# Mutating a minibinder against a CAP domain-containing protein

The target is a CAP domain-containing protein from Solirubrobacterales.

Target sequence: MPMHAPPPPPVAVAAQTRAETALVRQINRVRREHGLRAVRFTFRLHRAARRHSRDMLRRDQLTHGSSDGKSLSARLSSAGARRHYGEVLAWAPRGSGSGARTIVRMWLNSASHRAVLLDGSLRRVGVGRLYGAMGRSRGHAITADFSS

Starting binder sequence: MTNEERAEILAKLGALEDNIENLTDEDWDEVFELLGELLGLPASVIEAIFEEGELKFIPFPDGTLRIIMDDPDTDTEKEIDAPLKED

Predicted complex (target, then binder):
Amino acid sequence: MPMHAPPPPPVAVAAQTRAETALVRQINRVRREHGLRAVRFTFRLHRAARRHSRDMLRRDQLTHGSSDGKSLSARLSSAGARRHYGEVLAWAPRGSGSGARTIVRMWLNSASHRAVLLDGSLRRVGVGRLYGAMGRSRGHAITADFSS
Amino acid sequence: MTNEERAEILAKLGALEDNIENLTDEDWDEVFELLGELLGLPASVIEAIFEEGELKFIPFPDGTLRIIMDDPDTDTEKEIDAPLKED
Repeated sequence: MPMHAPPPPPVAVAAQTRAETALVRQINRVRREHGLRAVRFTFRLHRAARRHSRDMLRRDQLTHGSSDGKSLSARLSSAGARRHYGEVLAWAPRGSGSGARTIVRMWLNSASHRAVLLDGSLRRVGVGRLYGAMGRSRGHAITADFSS
Repeated sequence: MTNEERAEILAKLGALEDNIENLTDEDWDEVFELLGELLGLPASVIEAIFEEGELKFIPFPDGTLRIIMDDPDTDTEKEIDAPLKED
């Protein structure tokens, strides 16, 4: 018979939230299903993706443009992106399907987003999924940045 | 490092983890410093390790540190144990 309660679980320190990890894993599941290499988590791209998601929430706008005037290519180059790169964005209202399968399915159903997700030249990925308000609703702004 | 110093580092890491969705670049620099103190490594080395792949660092009050690496090619995780430096 135990004499006292078990100790509390340890604090895990991870680069990504569980939801961000699930998104990268779902992207890679779809890529494997299409015969492509997995894209590898890249911390610099992850931080850049989070910064862009934060910027979109601040601007109340789902856009590749940045409030500081940097182009997409400049942003990704600053994050270590190589010659081939891509970005896909999403807004997921609270309670309506911000899970990885739902977001990736939404991207696959758009020709331009699908082209990025299934680009065989890409090798690296970083995602940023931040909670906030856009318009009259709350939810997650999501950026996925890719590089060769 | 003393047990008290280790406990303070763990408390700071816990507070940062509780706010993981909102960590700034400066907050991440602090994470790297704190993990470096636990491992006896420069913060720059910790940052370089984060750049190589997705890791979870699980420090325990008894001084052990569990490191879990994600393997994106197989959708599996690999555990690596690292001893903490003695005082």

All structures and binding effects here are computed rather than measured, so they may be mistaken.

Round 1. Q: In the binder, Glu17 in the first helix rests against target Val11 and Ala12, and Leu55 in the first strand grazes target Val13 through Ala15. Say whether E17M+L55A raises predicted binding. A: It does, greatly, and the variant becomes the parent sequence. Met17 settles on target Val13, as does binder Leu35. Methionine probably suits this nonpolar stretch better than a charged side chain, though either mutation could supply the gain.

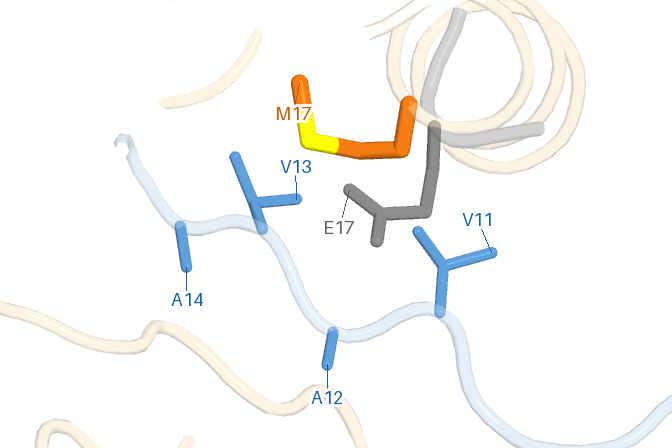
E17M with target Val11 through Ala14, showing the old side chain in gray, the new one in orange and target residues in blue. Here and below, any dashes link polar atoms that lie close in one sampled model; the description keeps to bonds found in a majority of the models.

Round 2. Q: Binder Val31, in the second helix, brushes target Val13, and loop residue Asp73 forms a salt bridge with target Arg40. Is V31S+D73L worth pursuing for binding? A: No, it is predicted to bind worse. Ser31 has no lasting target contact, and Leu73 only skims target Ala38. The lost charge pair, a less hydrophobic helix, or both may be responsible.

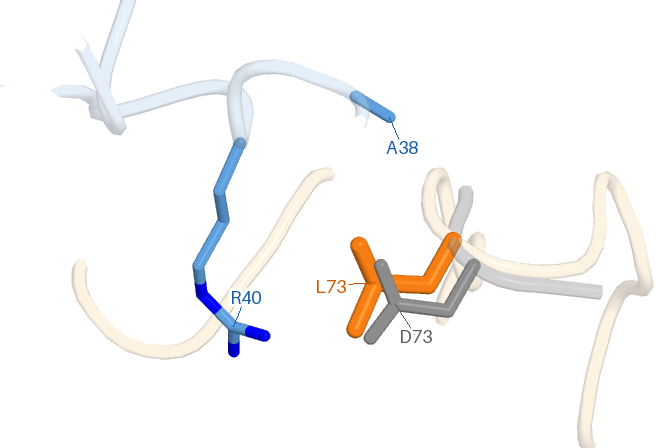
D73L beside target Ala38 and Arg40.

Round 3. Q: Binder loop residue Glu21 lies against target Leu130, and its backbone hydrogen-bonds to target Arg54. Phe57, in the binder's first strand, pairs backbones with target Val13. Explain what E21S+F57H does to binding. A: It severely impairs predicted binding. The binder shifts, Ser21 keeps only glancing contacts, and His57 loses the pairing. Smaller or more polar side chains may fail to hold these segments in place, but their separate effects are unknown.

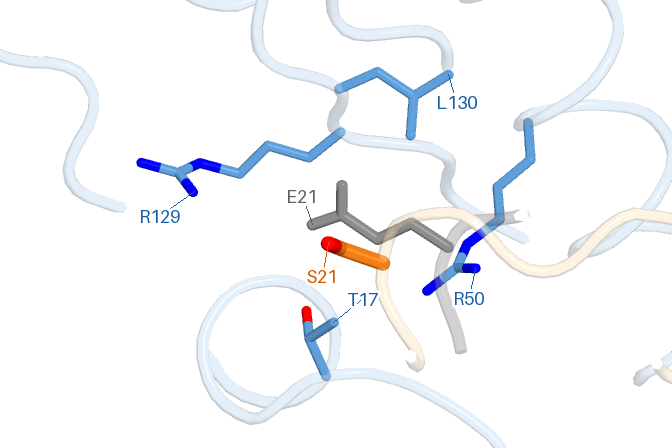
E21S among target Thr17, Arg50, Arg129 and Leu130.

Round 4. Q: The parent sequence still has Glu21 against target Arg54 and Leu130, while Pro59 in its first strand hardly reaches target Pro10 and Val11. Does E21I+P59I improve binding, or is it a liability? A: It improves predicted binding, and both mutations are carried forward. Ile21 keeps the glutamate's contacts, and Ile59 adds a backbone hydrogen bond to target Val11. Proline lacks an amide hydrogen, so replacing it plausibly lets the strand pairing extend, although Ile21 may also contribute.

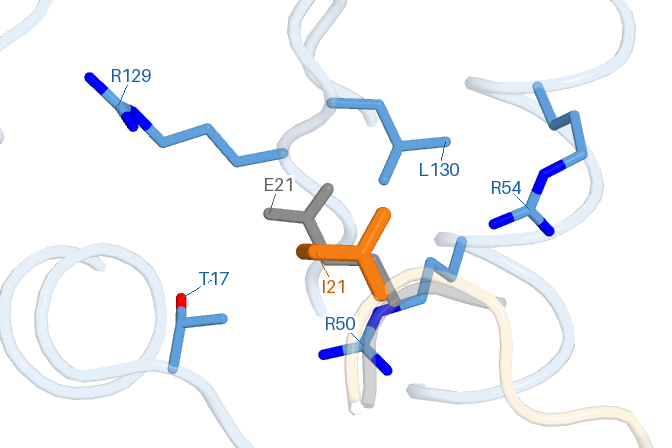
E21I with target Thr17, Arg50, Arg54, Arg129 and Leu130.

Round 5. Q: Leu35, in the binder's second helix, contacts target Val13, and Glu51, in its third, lies against target Phe43 and Arg44. Does L35F+E51F give better affinity than the parent sequence has? A: No, far poorer predicted affinity. No reliable bound arrangement emerges, so contacts cannot explain the result. One possibility is that a bulky new ring crowds the interface.

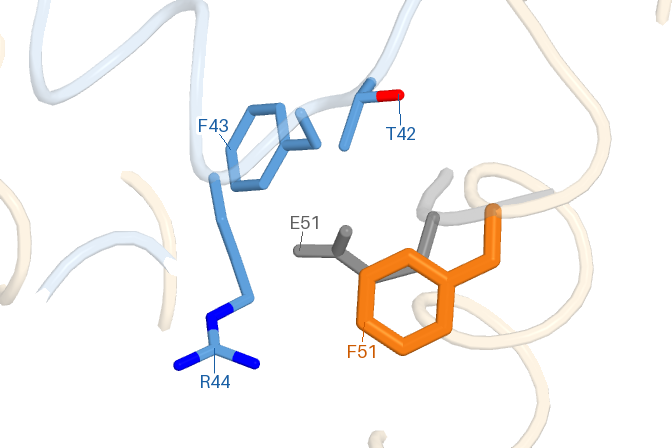
E51F laid onto the parent's pose, near target Thr42, Phe43 and Arg44.

Round 6. Q: Phe60, in the binder's first strand, sits on target Pro10, and Asp75, in its third, forms salt bridges with target Arg29 and Arg32. Does F60V+D75W make this a better binder? A: No, a much worse one in the prediction. Val60 still touches the proline, and Trp75 lies across target Asn28, Arg29 and Arg32. That packing may be a poor substitute for charge pairing, and valine may cover proline less well than a ring does.

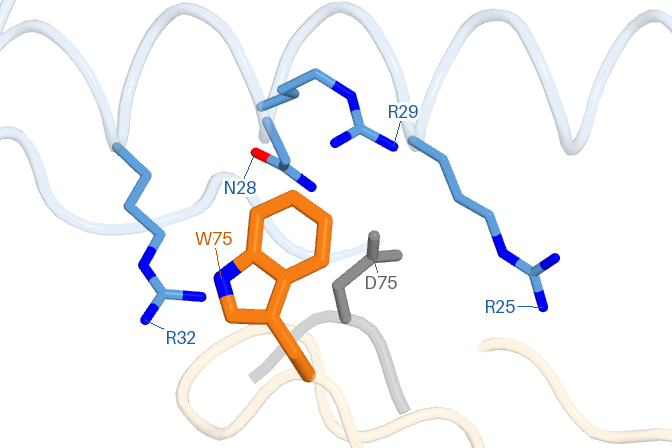
D75W with target Arg25, Asn28, Arg29 and Arg32.

Round 7. Q: Binder Phe57 and Ile59 pair backbones with target Val13 and Val11, respectively. Say whether F57I+I59M raises binding. A: It doesn't; it lowers predicted binding. The pairing survives and Met59 adds packing on both valines, but binder Lys56 leaves target Ala14 and binder Asp73 loses its salt bridge to target Arg40. Side-chain shape on this strand may affect how the rest of the binder sits.

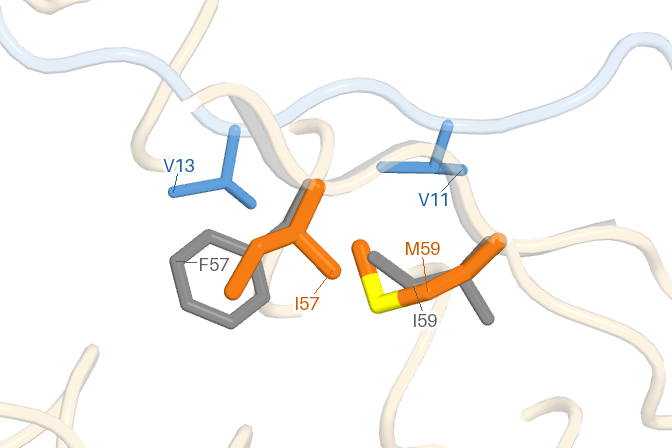
F57I+I59M opposite target Val11 and Val13.

Round 8. Q: Trp28, in the binder's second helix, nestles against target Ala15, Phe43 and Arg47, while binder Phe57 pairs with target Val13. Is W28Q+F57V worth pursuing for binding? A: No, it is predicted to bind far worse. Val57 keeps the pairing, but Gln28 reaches only target Phe43, and binder Ile21 loses its contacts. Removing the broad tryptophan ring seems the likelier cause, though this round does not isolate it.

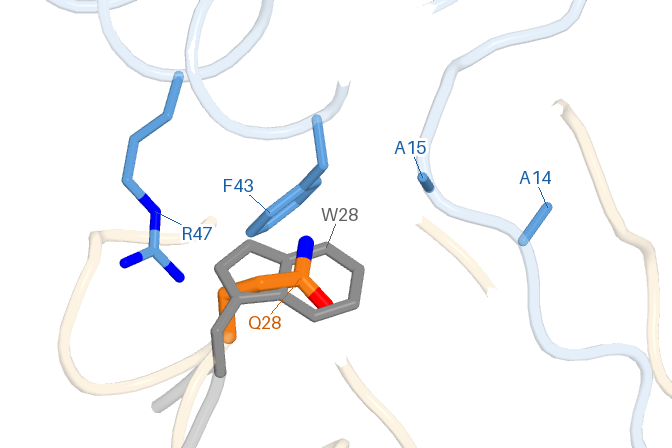
W28Q with target Ala14, Ala15, Phe43 and Arg47.

Round 9. Q: Binder Trp28, against target Ala15, Phe43 and Arg47, now changes alone. Explain what W28L does to binding. A: It sharply impairs computed binding. The variant has no dependable placement on the target, leaving no contacts to interpret. Since leucine is also hydrophobic, the site probably needs tryptophan's size and flat shape.

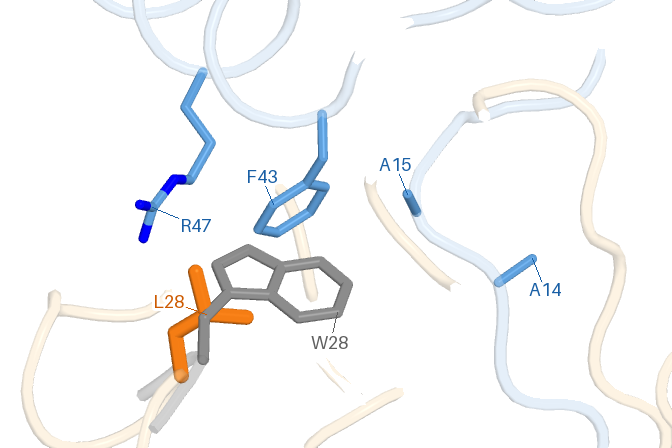
W28L laid onto the parent's pose, near target Ala14, Ala15, Phe43 and Arg47.

Round 10. Q: Asp70, in the binder's second strand, forms a salt bridge with target Arg25. Does D70Y improve binding, or is it a liability? A: It improves predicted binding and joins the parent sequence. Tyr70 lies against that arginine, which gains a salt bridge with binder Glu54. The ring probably adds useful packing while neighbouring acids satisfy the charge.

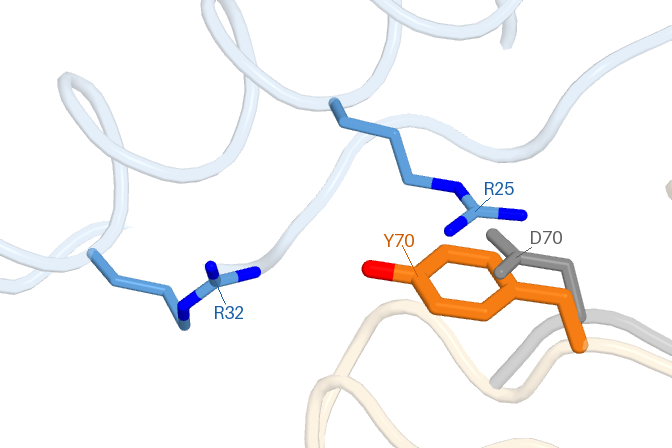
D70Y beside target Arg25 and Arg32.

Round 11. Q: Binder loop residue Leu23 hydrogen-bonds through its backbone to target Arg47. Does L23A give better affinity than the parent sequence has? A: No, predicted affinity is about equal, so leucine stays. Ala23 makes no persistent target contact, suggesting that this hydrogen bond contributes little.

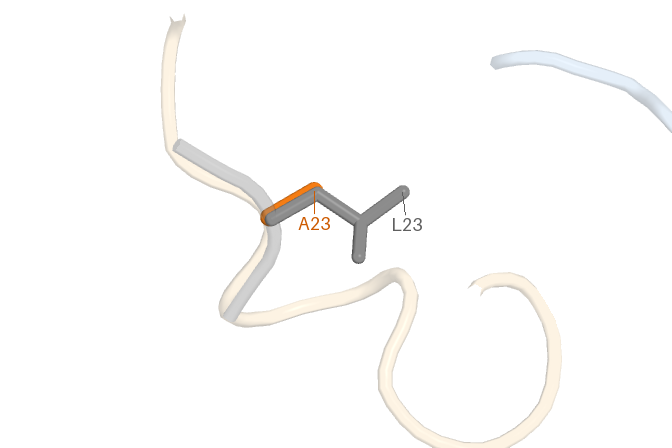
L23A, with no target residue near enough to be drawn.

Round 12. Q: Binder Phe60 rests on target Pro10. Does F60Y make this a better binder? A: No, it is predicted to be much the same and is not kept. Tyr60 rests on the same proline, so the ring apparently does the work and the hydroxyl adds little.

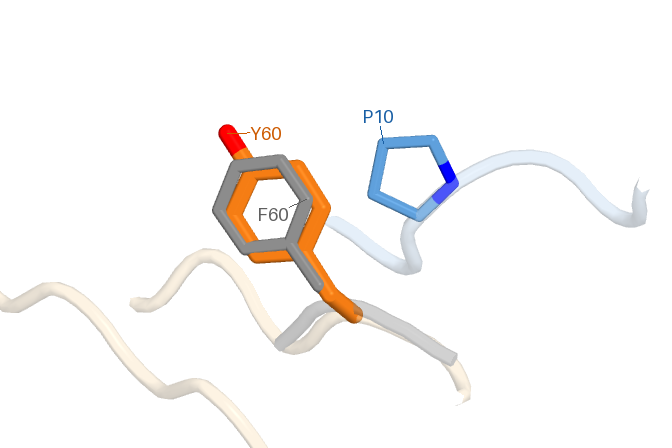
F60Y next to target Pro10.

Round 13. Q: Leu10, in the binder's first helix, touches target Val11, and binder Ile21 contacts target Arg54 and Leu130. Say whether L10Y+I21E raises binding. A: It doesn't; predicted binding is flat, and the parent sequence stands. Tyr10 adds packing on target Pro10 and a hydrogen bond to the backbone of target Pro9, while Glu21 keeps the isoleucine's contacts. Unless the mutations offset each other, position 21 accepts either residue, which points tentatively to P59I as the source of the gain in round 4.

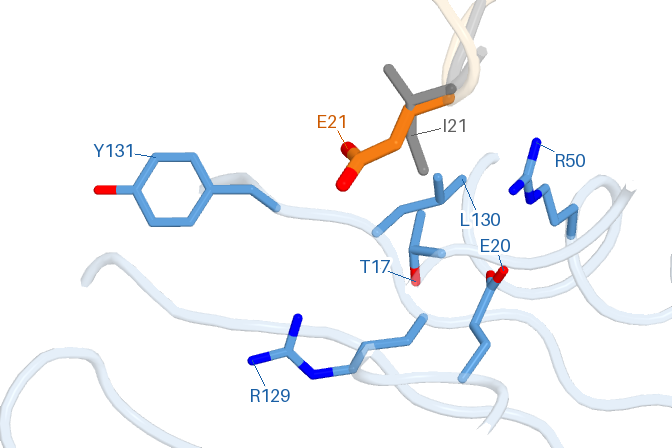
I21E among target Thr17, Glu20, Arg50, Arg129, Leu130 and Tyr131.

Round 14. Q: Binder Leu23 meets target Arg47 through its backbone. Is L23D worth pursuing? A: Not for binding, which is essentially unchanged in the prediction. Asp23 keeps the hydrogen bond and adds salt bridges with target Arg47 and Arg50. These may only just repay the cost of stripping water from the charges, or be offset by contacts lost elsewhere.

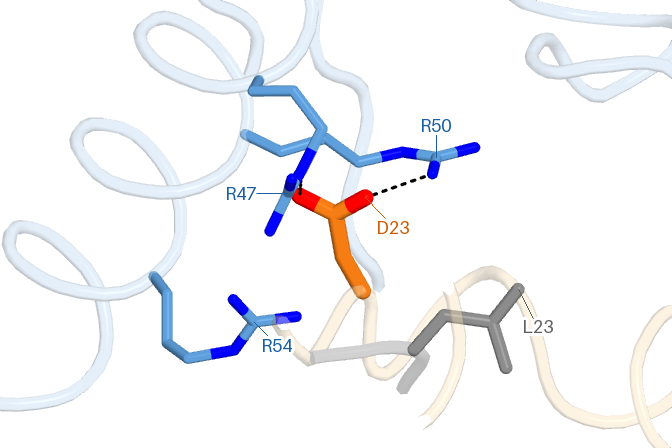
L23D with target Arg47, Arg50 and Arg54.

Round 15. Q: Binder Met17 and Phe57 both meet target Val13, by packing and backbone pairing respectively. Explain what M17Q+F57L does to binding. A: It impairs predicted binding. Leu57 stays paired, and Gln17 touches target Ala12 and Val13 and hydrogen-bonds to the backbone of target Ala14. These contacts do not explain the decline, which may reflect burial of a polar amide or loss of the ring.

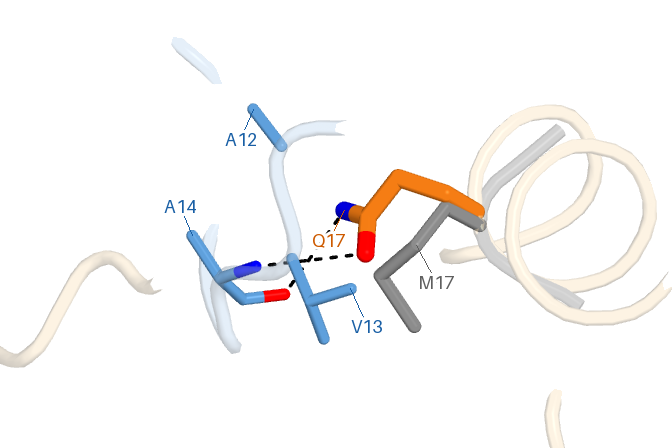
M17Q beside target Ala12, Val13 and Ala14.

Round 16. Q: Binder Glu51 lies against target Phe43 and Arg44, hydrogen-bonding to the latter's backbone, and binder Phe57 pairs with target Val13. Does E51Y+F57V improve binding, or is it a liability? A: Neither; it is predicted to be neutral and is not adopted. Tyr51 keeps the packing without the hydrogen bond, and Val57 stays paired. Barring compensation, a ring at 51 and valine at 57 are tolerable, which casts suspicion on L35F in round 5 and W28Q in round 8.

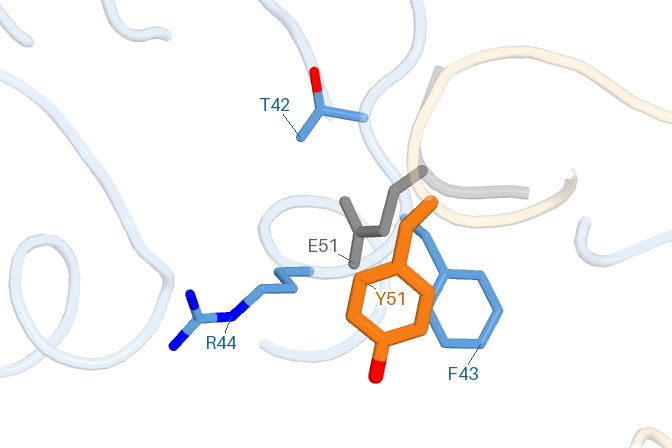
E51Y with target Thr42, Phe43 and Arg44.

Round 17. Q: Binder loop residue Gly53 lightly brushes target Phe41. Does G53V give better affinity than the parent sequence has? A: No, computed affinity is about equal, and glycine stays. Val53 also only grazes that ring, so its added bulk probably buries little target surface.

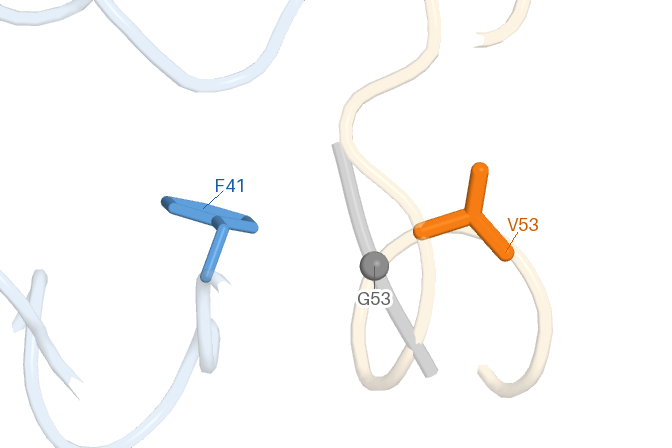
G53V near target Phe41.

The best design in the series carries E17M+E21I+L55A+P59I+D70Y. It is predicted to bind far better than the starting binder, with a confidently modelled interface.

Final binder sequence: MTNEERAEILAKLGALMDNIINLTDEDWDEVFELLGELLGLPASVIEAIFEEGEAKFIIFPDGTLRIIMYDPDTDTEKEIDAPLKED

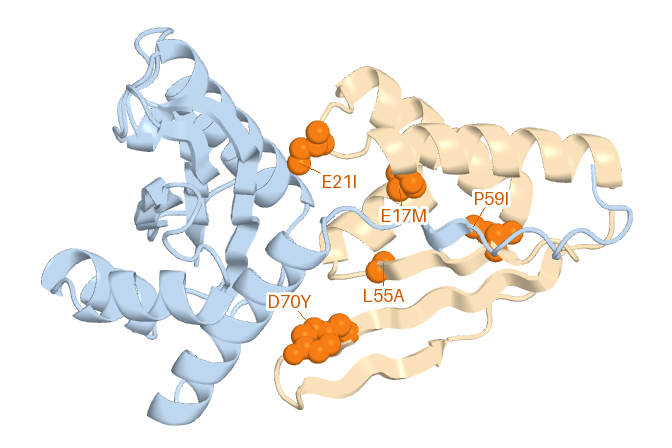
The whole final complex, with the target in pale blue, the binder in pale orange and side chains that differ from the start as orange spheres.

The predictions favor a binder that pairs a strand with target Val11 through Val13, using the backbones of positions 57 and 59, and surrounds those valines with nonpolar side chains such as binder Leu10, Leu13, Met17 and Leu35. Isoleucine appears preferable to proline at 59. Phenylalanine is the safest choice at 57, although it is never changed alone and one valine variant holds level.

The clearest side-chain preference is for binder Trp28 against target Ala15, Phe43 and Arg47, with binder Phe32, Phe50 and Glu51 also gathered around target Phe43. Around target Arg25, the predictions favor binder Tyr70 backed by the acids Glu54 and Glu77. Either phenylalanine or tyrosine serves at binder position 60, isoleucine or glutamate appears acceptable at 21, and the mutations tried at 23 and 53 make little difference.

The predictions argue against shrinking binder Trp28. Less certainly, since these mutations come paired with others, they disfavor extra bulk at binder position 35, polar residues at 17 or 31, small ones at 21 or 60, and hydrophobic replacements for Asp73 or Asp75 near the target's arginines.